# Editing a minibinder against a Thermococcus DUF302 domain-containing protein

The target is a DUF302 domain-containing protein from Thermococcus, or possibly one domain of it: MIEARLVFNGSFDEAEAKVKEALPQAGFAVVWEQDFTAVVKNKLGIDMPKYKTLGLCNAKIFYELWKRNEEIGMVAPCHLLLYEDRGKVHAKMAVPDEFWDEEVLAEPFNRVVELLKQIGFN

Starting binder: MEYLTFEEVEQWFKDNGLADIVKDNLKTYKDFKAEAKKSSGEERAAYEMYAEMTLSFLNFLYDLFKN

Co-folded model of the target and the binder:
């Protein structure tokens, strides 16, 4: 498992806004959002802490991965997890080892990590 | 079952009191379509692809909430 785990000491809304502004600068579109807090509240009536996944895509990167592994759709778009725990906001990404393609993914993955650090994650 | 156009899925969420849950996804789709209109070639193709991915996800949410 190749992963990144970073923490932000501000509010969830501030962290989310910064992430959504920063990811396009790293070359990643946020193509969807899953707001689990809202879904769980609506479907189950349960209040859970802020918990959201963002689907990240770069069309060129996706195509290069697909050419090398037709099953890449099992893990693409990549998920960026944002959640609140004990007054801090966590940002997490992971790629299973069997889908990690060093030649295609190392630089973009590191670029996202560095950008998250630049906007205040650590 | 059914696959809704963007206009249909947006209206369904509004009609069912769920617009706030999908608000960011609705905006994301519109933004990608607007960027596509301002773009050409491979860049436009990418924005159209992103918009279609957003719409597909909105349809997934539609199926989830319709149930």
């Amino acid at each position: 498992m190749i992963e990144a785990r970073l923490v932000f000491n501000g509010s969830f809304d501030e962290a989310e806004a910064k992430v959504k502004e920063a990811l396009p600068q790293a070359g990643f579109a946020v193509v969807w959002e899953q707001d689990f807090t809202a879904v769980v509240k609506n479907k189950l009536g349960i209040d859970m802490p802020k918990y959201k996944t963002l689907g990240l895509c770069n069309a060129k990167i996706f195509y290069e991965l697909w050419k090398r592994n037709e099953e890449i759709g099992m893990v693409a778009p990549c998920h960026l997890l944002l959640y609140e725990d004990r007054g801090k906001v966590h940002a997490k990404m992971a790629v299973p080892d069997e889908f990690w393609d060093e030649e295609v993914l190392a630089e973009p993955f590191n670029r996202v990590v560095e950008l998250l650090k630049q906007i205040g994650f650590n | 079952m059914e696959y809704l156009t963007f206009e249909e899925v947006e209206q369904w969420f509004k009609d069912n009191g769920l617009a706030d849950i999908v608000k960011d996804n609705l905006k994301t789709y519109k933004d990608f379509k607007a960027e596509a209109k301002k773009s050409s070639g491979e860049e436009r193709a990418a924005y159209e692809m992103y918009a279609e991915m957003t719409l597909s996800f909105l349809n997934f949410l539609y199926d989830l909430f319709k149930n």

All structures and outcomes here are computed predictions, and no affinity has been measured.

1. What does L61Q, in the binder's third helix, do to the starting design? Prediction: Computed binding goes up. Leu61 only grazes target Gln34, whereas Gln61 hydrogen-bonds to it, and binder Leu64 gains contact with target Val39. An amide probably suits this polar neighbour better than a hydrocarbon does. This candidate becomes the working design.

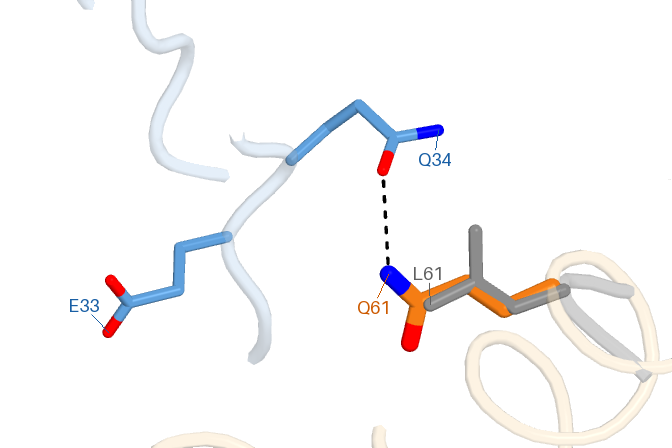
L61Q beside target Glu33 and Gln34, with the old side chain gray, the new one orange and target residues blue. Here and below, any dashes link polar atoms that lie close in one sampled model; a bond that most other predictions lack is treated as absent in the text.

2. How does a candidate with F32I, F57I and F60N compare? Prediction: It scores far below the working design and is dropped. Binder Phe32 had covered target Ala29, Val30 and Val31, Phe57 had lain along target Trp32, Glu33 and Gln34, and Phe60 had brushed that same glutamine. Removing these rings may strip packing from the target strand, but the candidate cannot be placed reliably, so its contacts are unknown.

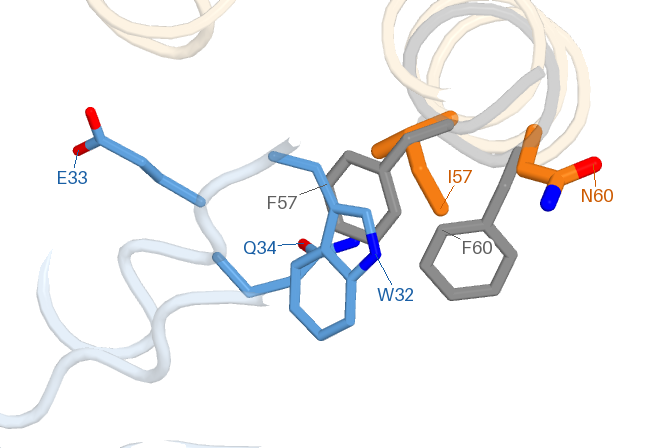
F57I and F60N with target Trp32, Glu33 and Gln34.

3. What follows from F65L, near the end of the third helix? Prediction: Computed binding is about the same, and Phe65 stays. Leu65 rests against target Lys43 instead of Val39 and Asn42, and the backbones of binder residues 64 and 65 lose their hydrogen bonds to that lysine. This end of the interface seems to tolerate rearrangement.

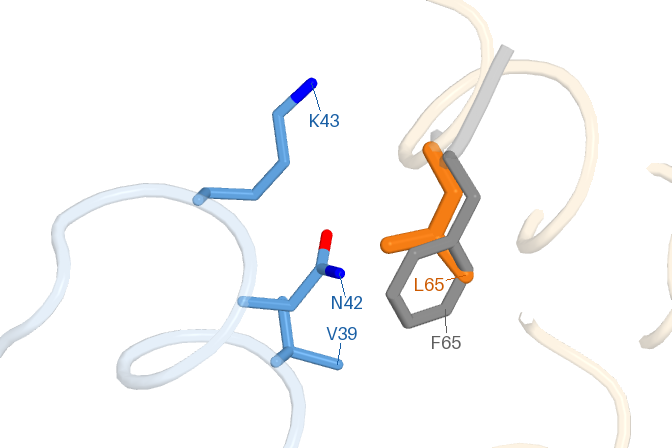
F65L with target Val39, Asn42 and Lys43.

4. How does the charge reversal E42R, in the third helix, fare? Prediction: It is expected to hurt and is not kept. Binder Glu42 lies just within reach of target Lys60, while Arg42 makes no lasting contact. A positive charge near that lysine may be unfavorable, though so faint a contact explains little.

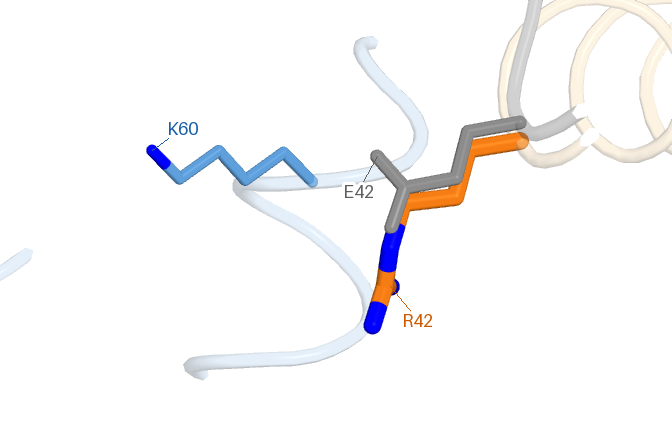
E42R with target Lys60.

5. What happens with D24N in the second helix? Prediction: Modelled affinity is higher, and Asn24 joins the working design. Asp24 forms a salt bridge with target Lys20 but also sits near the like charges of target Glu16 and Glu33. Neutral Asn24 stays against Glu33 and hydrogen-bonds to it. The new bond and reduced repulsion apparently outweigh the lost salt bridge.

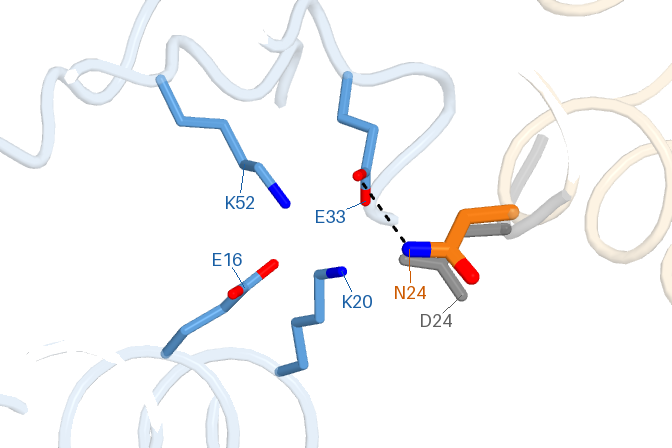
D24N among target Glu16, Lys20, Glu33 and Lys52.

6. What is the joint effect of L18V, M53E and F57M? Prediction: The candidate scores above the working design, and all three edits carry forward. Binder Val18, like the leucine, only brushes target Asn42. Glu53 keeps target Val31 and Pro77 but loses Cys57, while Met57 keeps target Trp32 but loses Glu33 and Gln34. Binder Phe65 also leaves target Val39. These losses do not explain the gain, and no single edit can be credited.

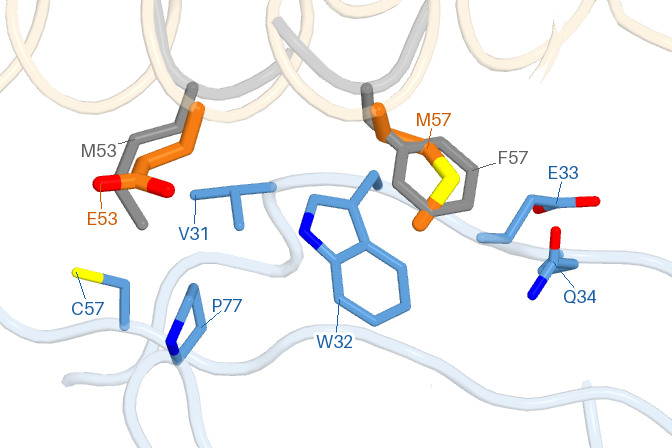
M53E and F57M with target Val31 to Gln34, Cys57 and Pro77.

7. Where do Y50F, M57N and F65Y leave the design? Prediction: Modelled binding is far weaker, so none is kept. Lacking the hydroxyl, binder Phe50 loses the hydrogen bond to target Ala59's backbone, along with contact with Asn58. Asn57 still meets target Trp32, and Tyr65 adds hydrogen bonds with target Val39 and Lys43. Elsewhere, binder Gln61 bonds to target Glu33's backbone, while binder Ile21 and Phe32 lose target Asn42 and Ala29, respectively. The missing hydroxyl is a plausible cause, but it is not tested alone.

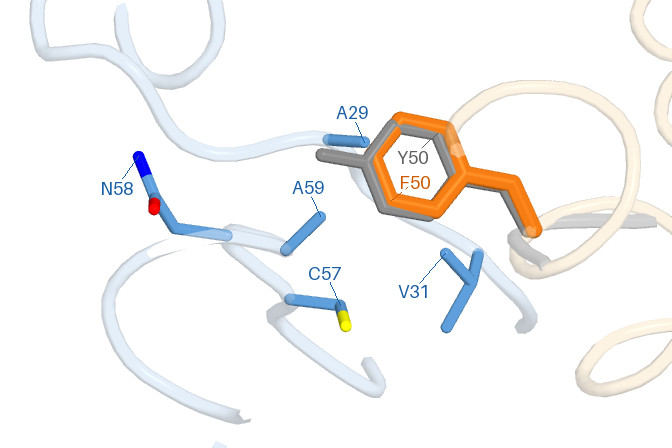
Y50F with target Ala29, Val31, Cys57, Asn58 and Ala59.

8. What comes of combining N24D, T28I and M57E? Prediction: Computed binding goes down sharply, and the working design stands. Binder Ile28 lies along target Val31, Trp32 and Glu33, where Thr28 only skimmed the strand, and Glu57 keeps target Trp32 while hydrogen-bonding to Gln34. However, Asp24 gives up the bond to target Glu33 and puts negative charge back near it and Glu16. That probably contributes, given candidate 5.

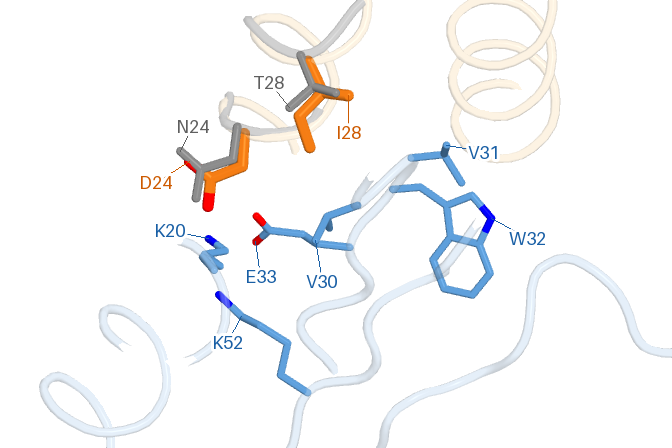
N24D and T28I with target Lys20, Val30 to Glu33 and Lys52.

9. How do Y50I, M57K and L64M, all in the third helix, perform? Prediction: Together they are expected to hurt greatly, and they are discarded. Binder Tyr50 had contacted target Ala29, Val31 and Cys57 to Ala59, with Met57 on target Trp32 and Leu64 on target Val39. No dependable model of the new complex emerges. Losing Tyr50 is a suspect, as in candidate 7, but both candidates also alter binder position 57.

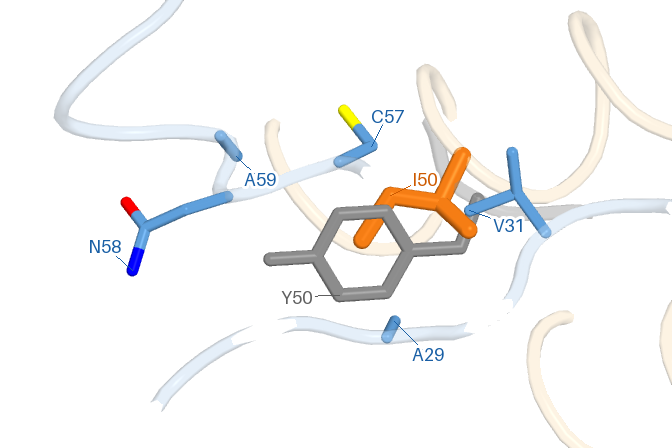
Y50I with target Ala29, Val31, Cys57, Asn58 and Ala59.

10. What does A34E do in the second helix? Prediction: The candidate scores about level with the working design, which keeps Ala34. Neither side chain makes a persistent target contact, which presumably explains why the added charge matters little.

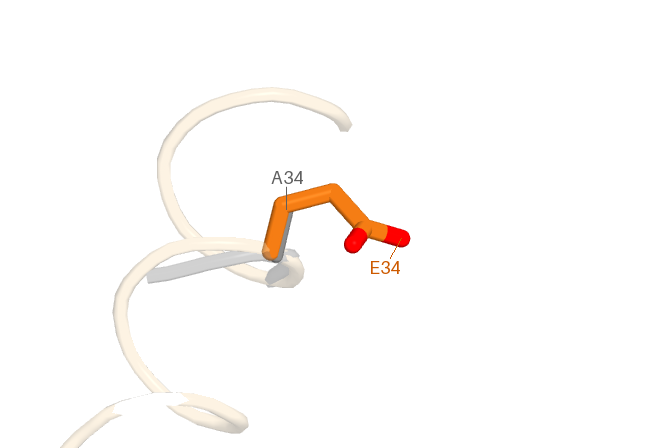
A34E, with no target residue near enough to draw.

11. How does the design respond to F32K, also in the second helix? Prediction: Modelled affinity is lower, so Phe32 remains. Its ring sits against target Ala29 and Val31, whereas Lys32 only grazes Ala29 and Val30. Binder Thr28 gains contact with target Val31, but a flexible, charged side chain seems a poor cover for this nonpolar patch.

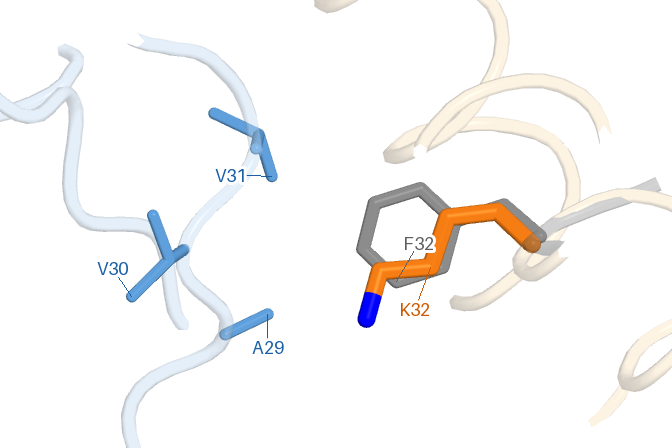
F32K with target Ala29, Val30 and Val31.

12. What is the effect of I21G, earlier in that helix? Prediction: Computed binding goes down, and the edit is dropped. Ile21 nestles against target Ala38 and Asn42, while Gly21 merely skims target Glu33 and Asp35. New contacts from binder Met57 to target Gln34 and from Phe65 to target Val39 do not compensate. Lost packing is the likely cost, and glycine may also loosen the helix.

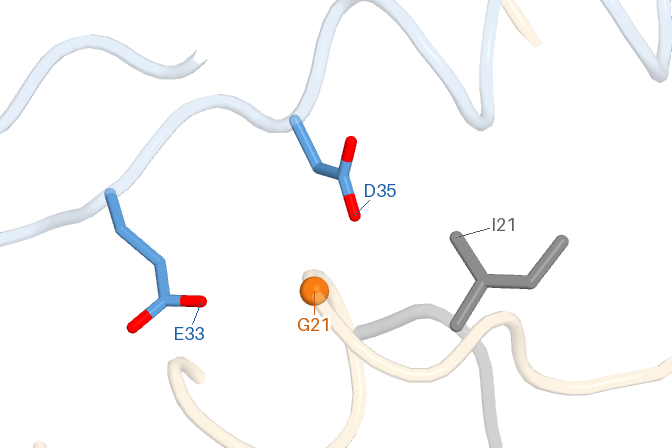
I21G with target Glu33 and Asp35, the old binder overlaid on the new pose.

13. What does M57H do on its own? Prediction: Modelled affinity is essentially unchanged, and Met57 stays. His57 keeps target Trp32 and adds packing and a hydrogen bond with Gln34, while binder Phe65's backbone bonds to target Lys43. Such polar contacts may only repay the cost of displacing water.

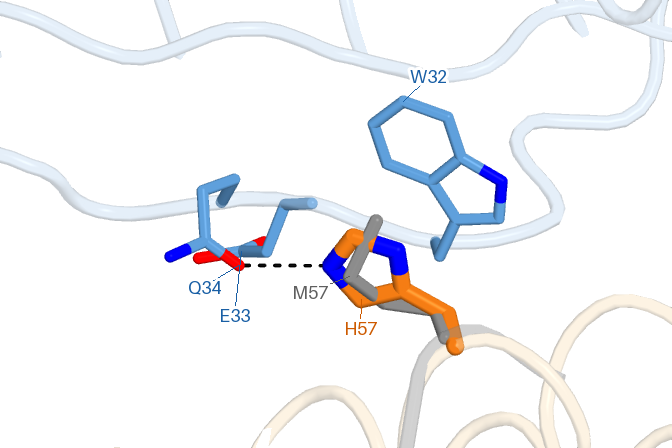
M57H with target Trp32, Glu33 and Gln34.

14. How does T54V, in the middle of the third helix, compare? Prediction: Modelled binding is weaker, so Thr54 is retained. Its hydroxyl hydrogen-bonds to the backbone of target Val31. Valine is similar in shape and still touches that residue, but its side chain cannot make the bond, which suggests that the hydroxyl is what matters.

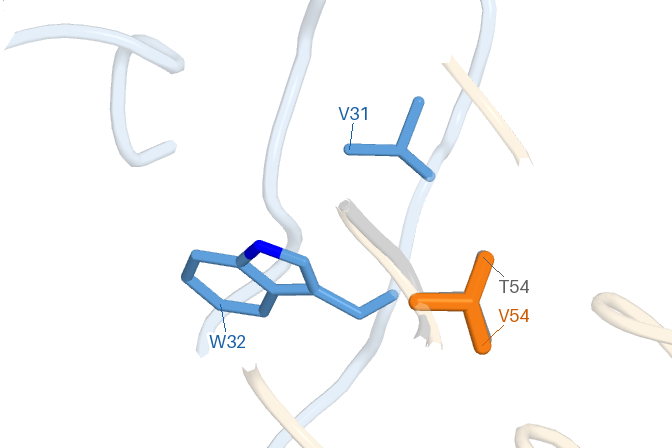
T54V with target Val31 and Trp32.

15. What follows from M57Y? Prediction: Computed binding holds about steady, and the edit is not adopted. Tyr57 reaches target Gln34 as well as Trp32, while binder Glu53 loses target Pro77. The two changes may offset each other.

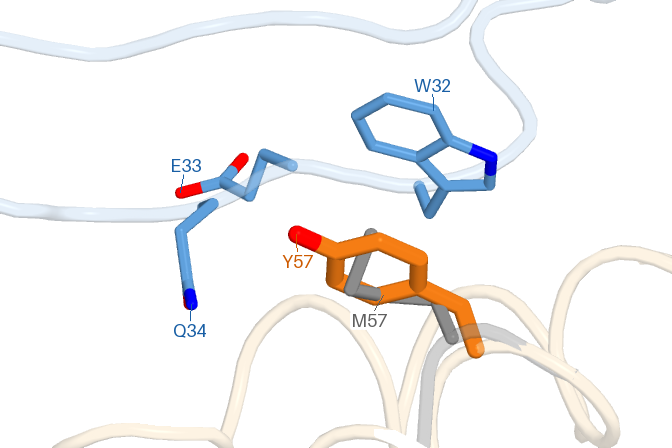
M57Y with target Trp32, Glu33 and Gln34.

16. How do N24R, M57L and Q61N fare together? Prediction: The candidate scores below the working design and is set aside. Binder Arg24 forms salt bridges with target Glu16 and Glu33 but approaches the like charges of Lys20 and Lys52. Leu57 keeps target Trp32, and Asn61 hydrogen-bonds to target Gln34, which Gln61 by now only brushes. Binder Asn25 shifts its packing from target Trp32 to Glu33. Repulsion at Arg24 may contribute, though the edits cannot be separated.

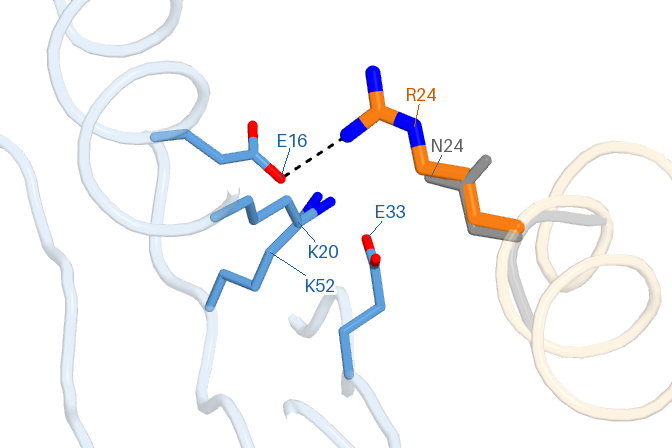
N24R among target Glu16, Lys20, Glu33 and Lys52.

17. What happens with T28F in the second helix? Prediction: Modelled affinity is about the same, and Thr28 stays. The threonine lightly touches target Val30 and Val31, whereas Phe28 lies against Val30, Trp32 and Glu33. The contacts do not reveal why this extra packing brings no gain.

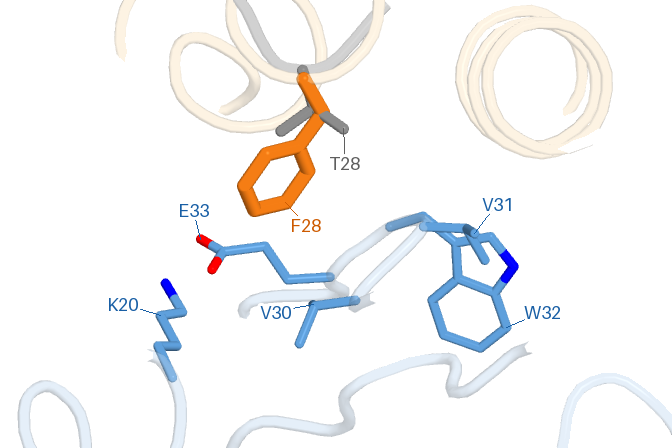
T28F with target Lys20 and Val30 to Glu33.

The best design overall is candidate 6, which carries L18V, D24N, M53E, F57M and L61Q. Its predicted binding is far stronger than the starting design's, and its interface is modelled with confidence.

Final binder: MEYLTFEEVEQWFKDNGVADIVKNNLKTYKDFKAEAKKSSGEERAAYEMYAEETLSMLNFQYDLFKN

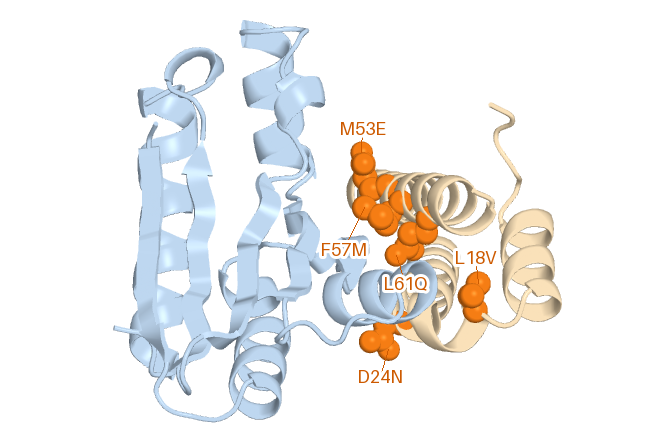
The final complex, with the target pale blue, the binder pale orange and side chains that differ from the start as orange spheres.

The predictions favor a binder that covers the target strand from Ala29 to Gln34 and hydrogen-bonds to its backbone. Single edits support a large nonpolar side chain like Phe32 over target Ala29 and Val31, the Thr54 hydroxyl at target Val31, and an aliphatic side chain like Ile21 against the nearby target helix. Binder Asn25 also bonds to the strand's backbone, but is never varied. Tyr50 appears to anchor the binder at target Ala59, although its replacements come only in combinations.

Neutral amides are favored at binder position 24, which faces mixed charges, and at position 61, beside target Gln34. Against target Trp32, methionine, histidine and tyrosine serve about equally at binder position 57, and positions 28, 34 and 65 each tolerate the single edit tried. The predictions argue against glycine at binder position 21, lysine at 32, arginine at 42 and valine at 54. They also disfavor aspartate at 24 and, less certainly, arginine there or the loss of Tyr50.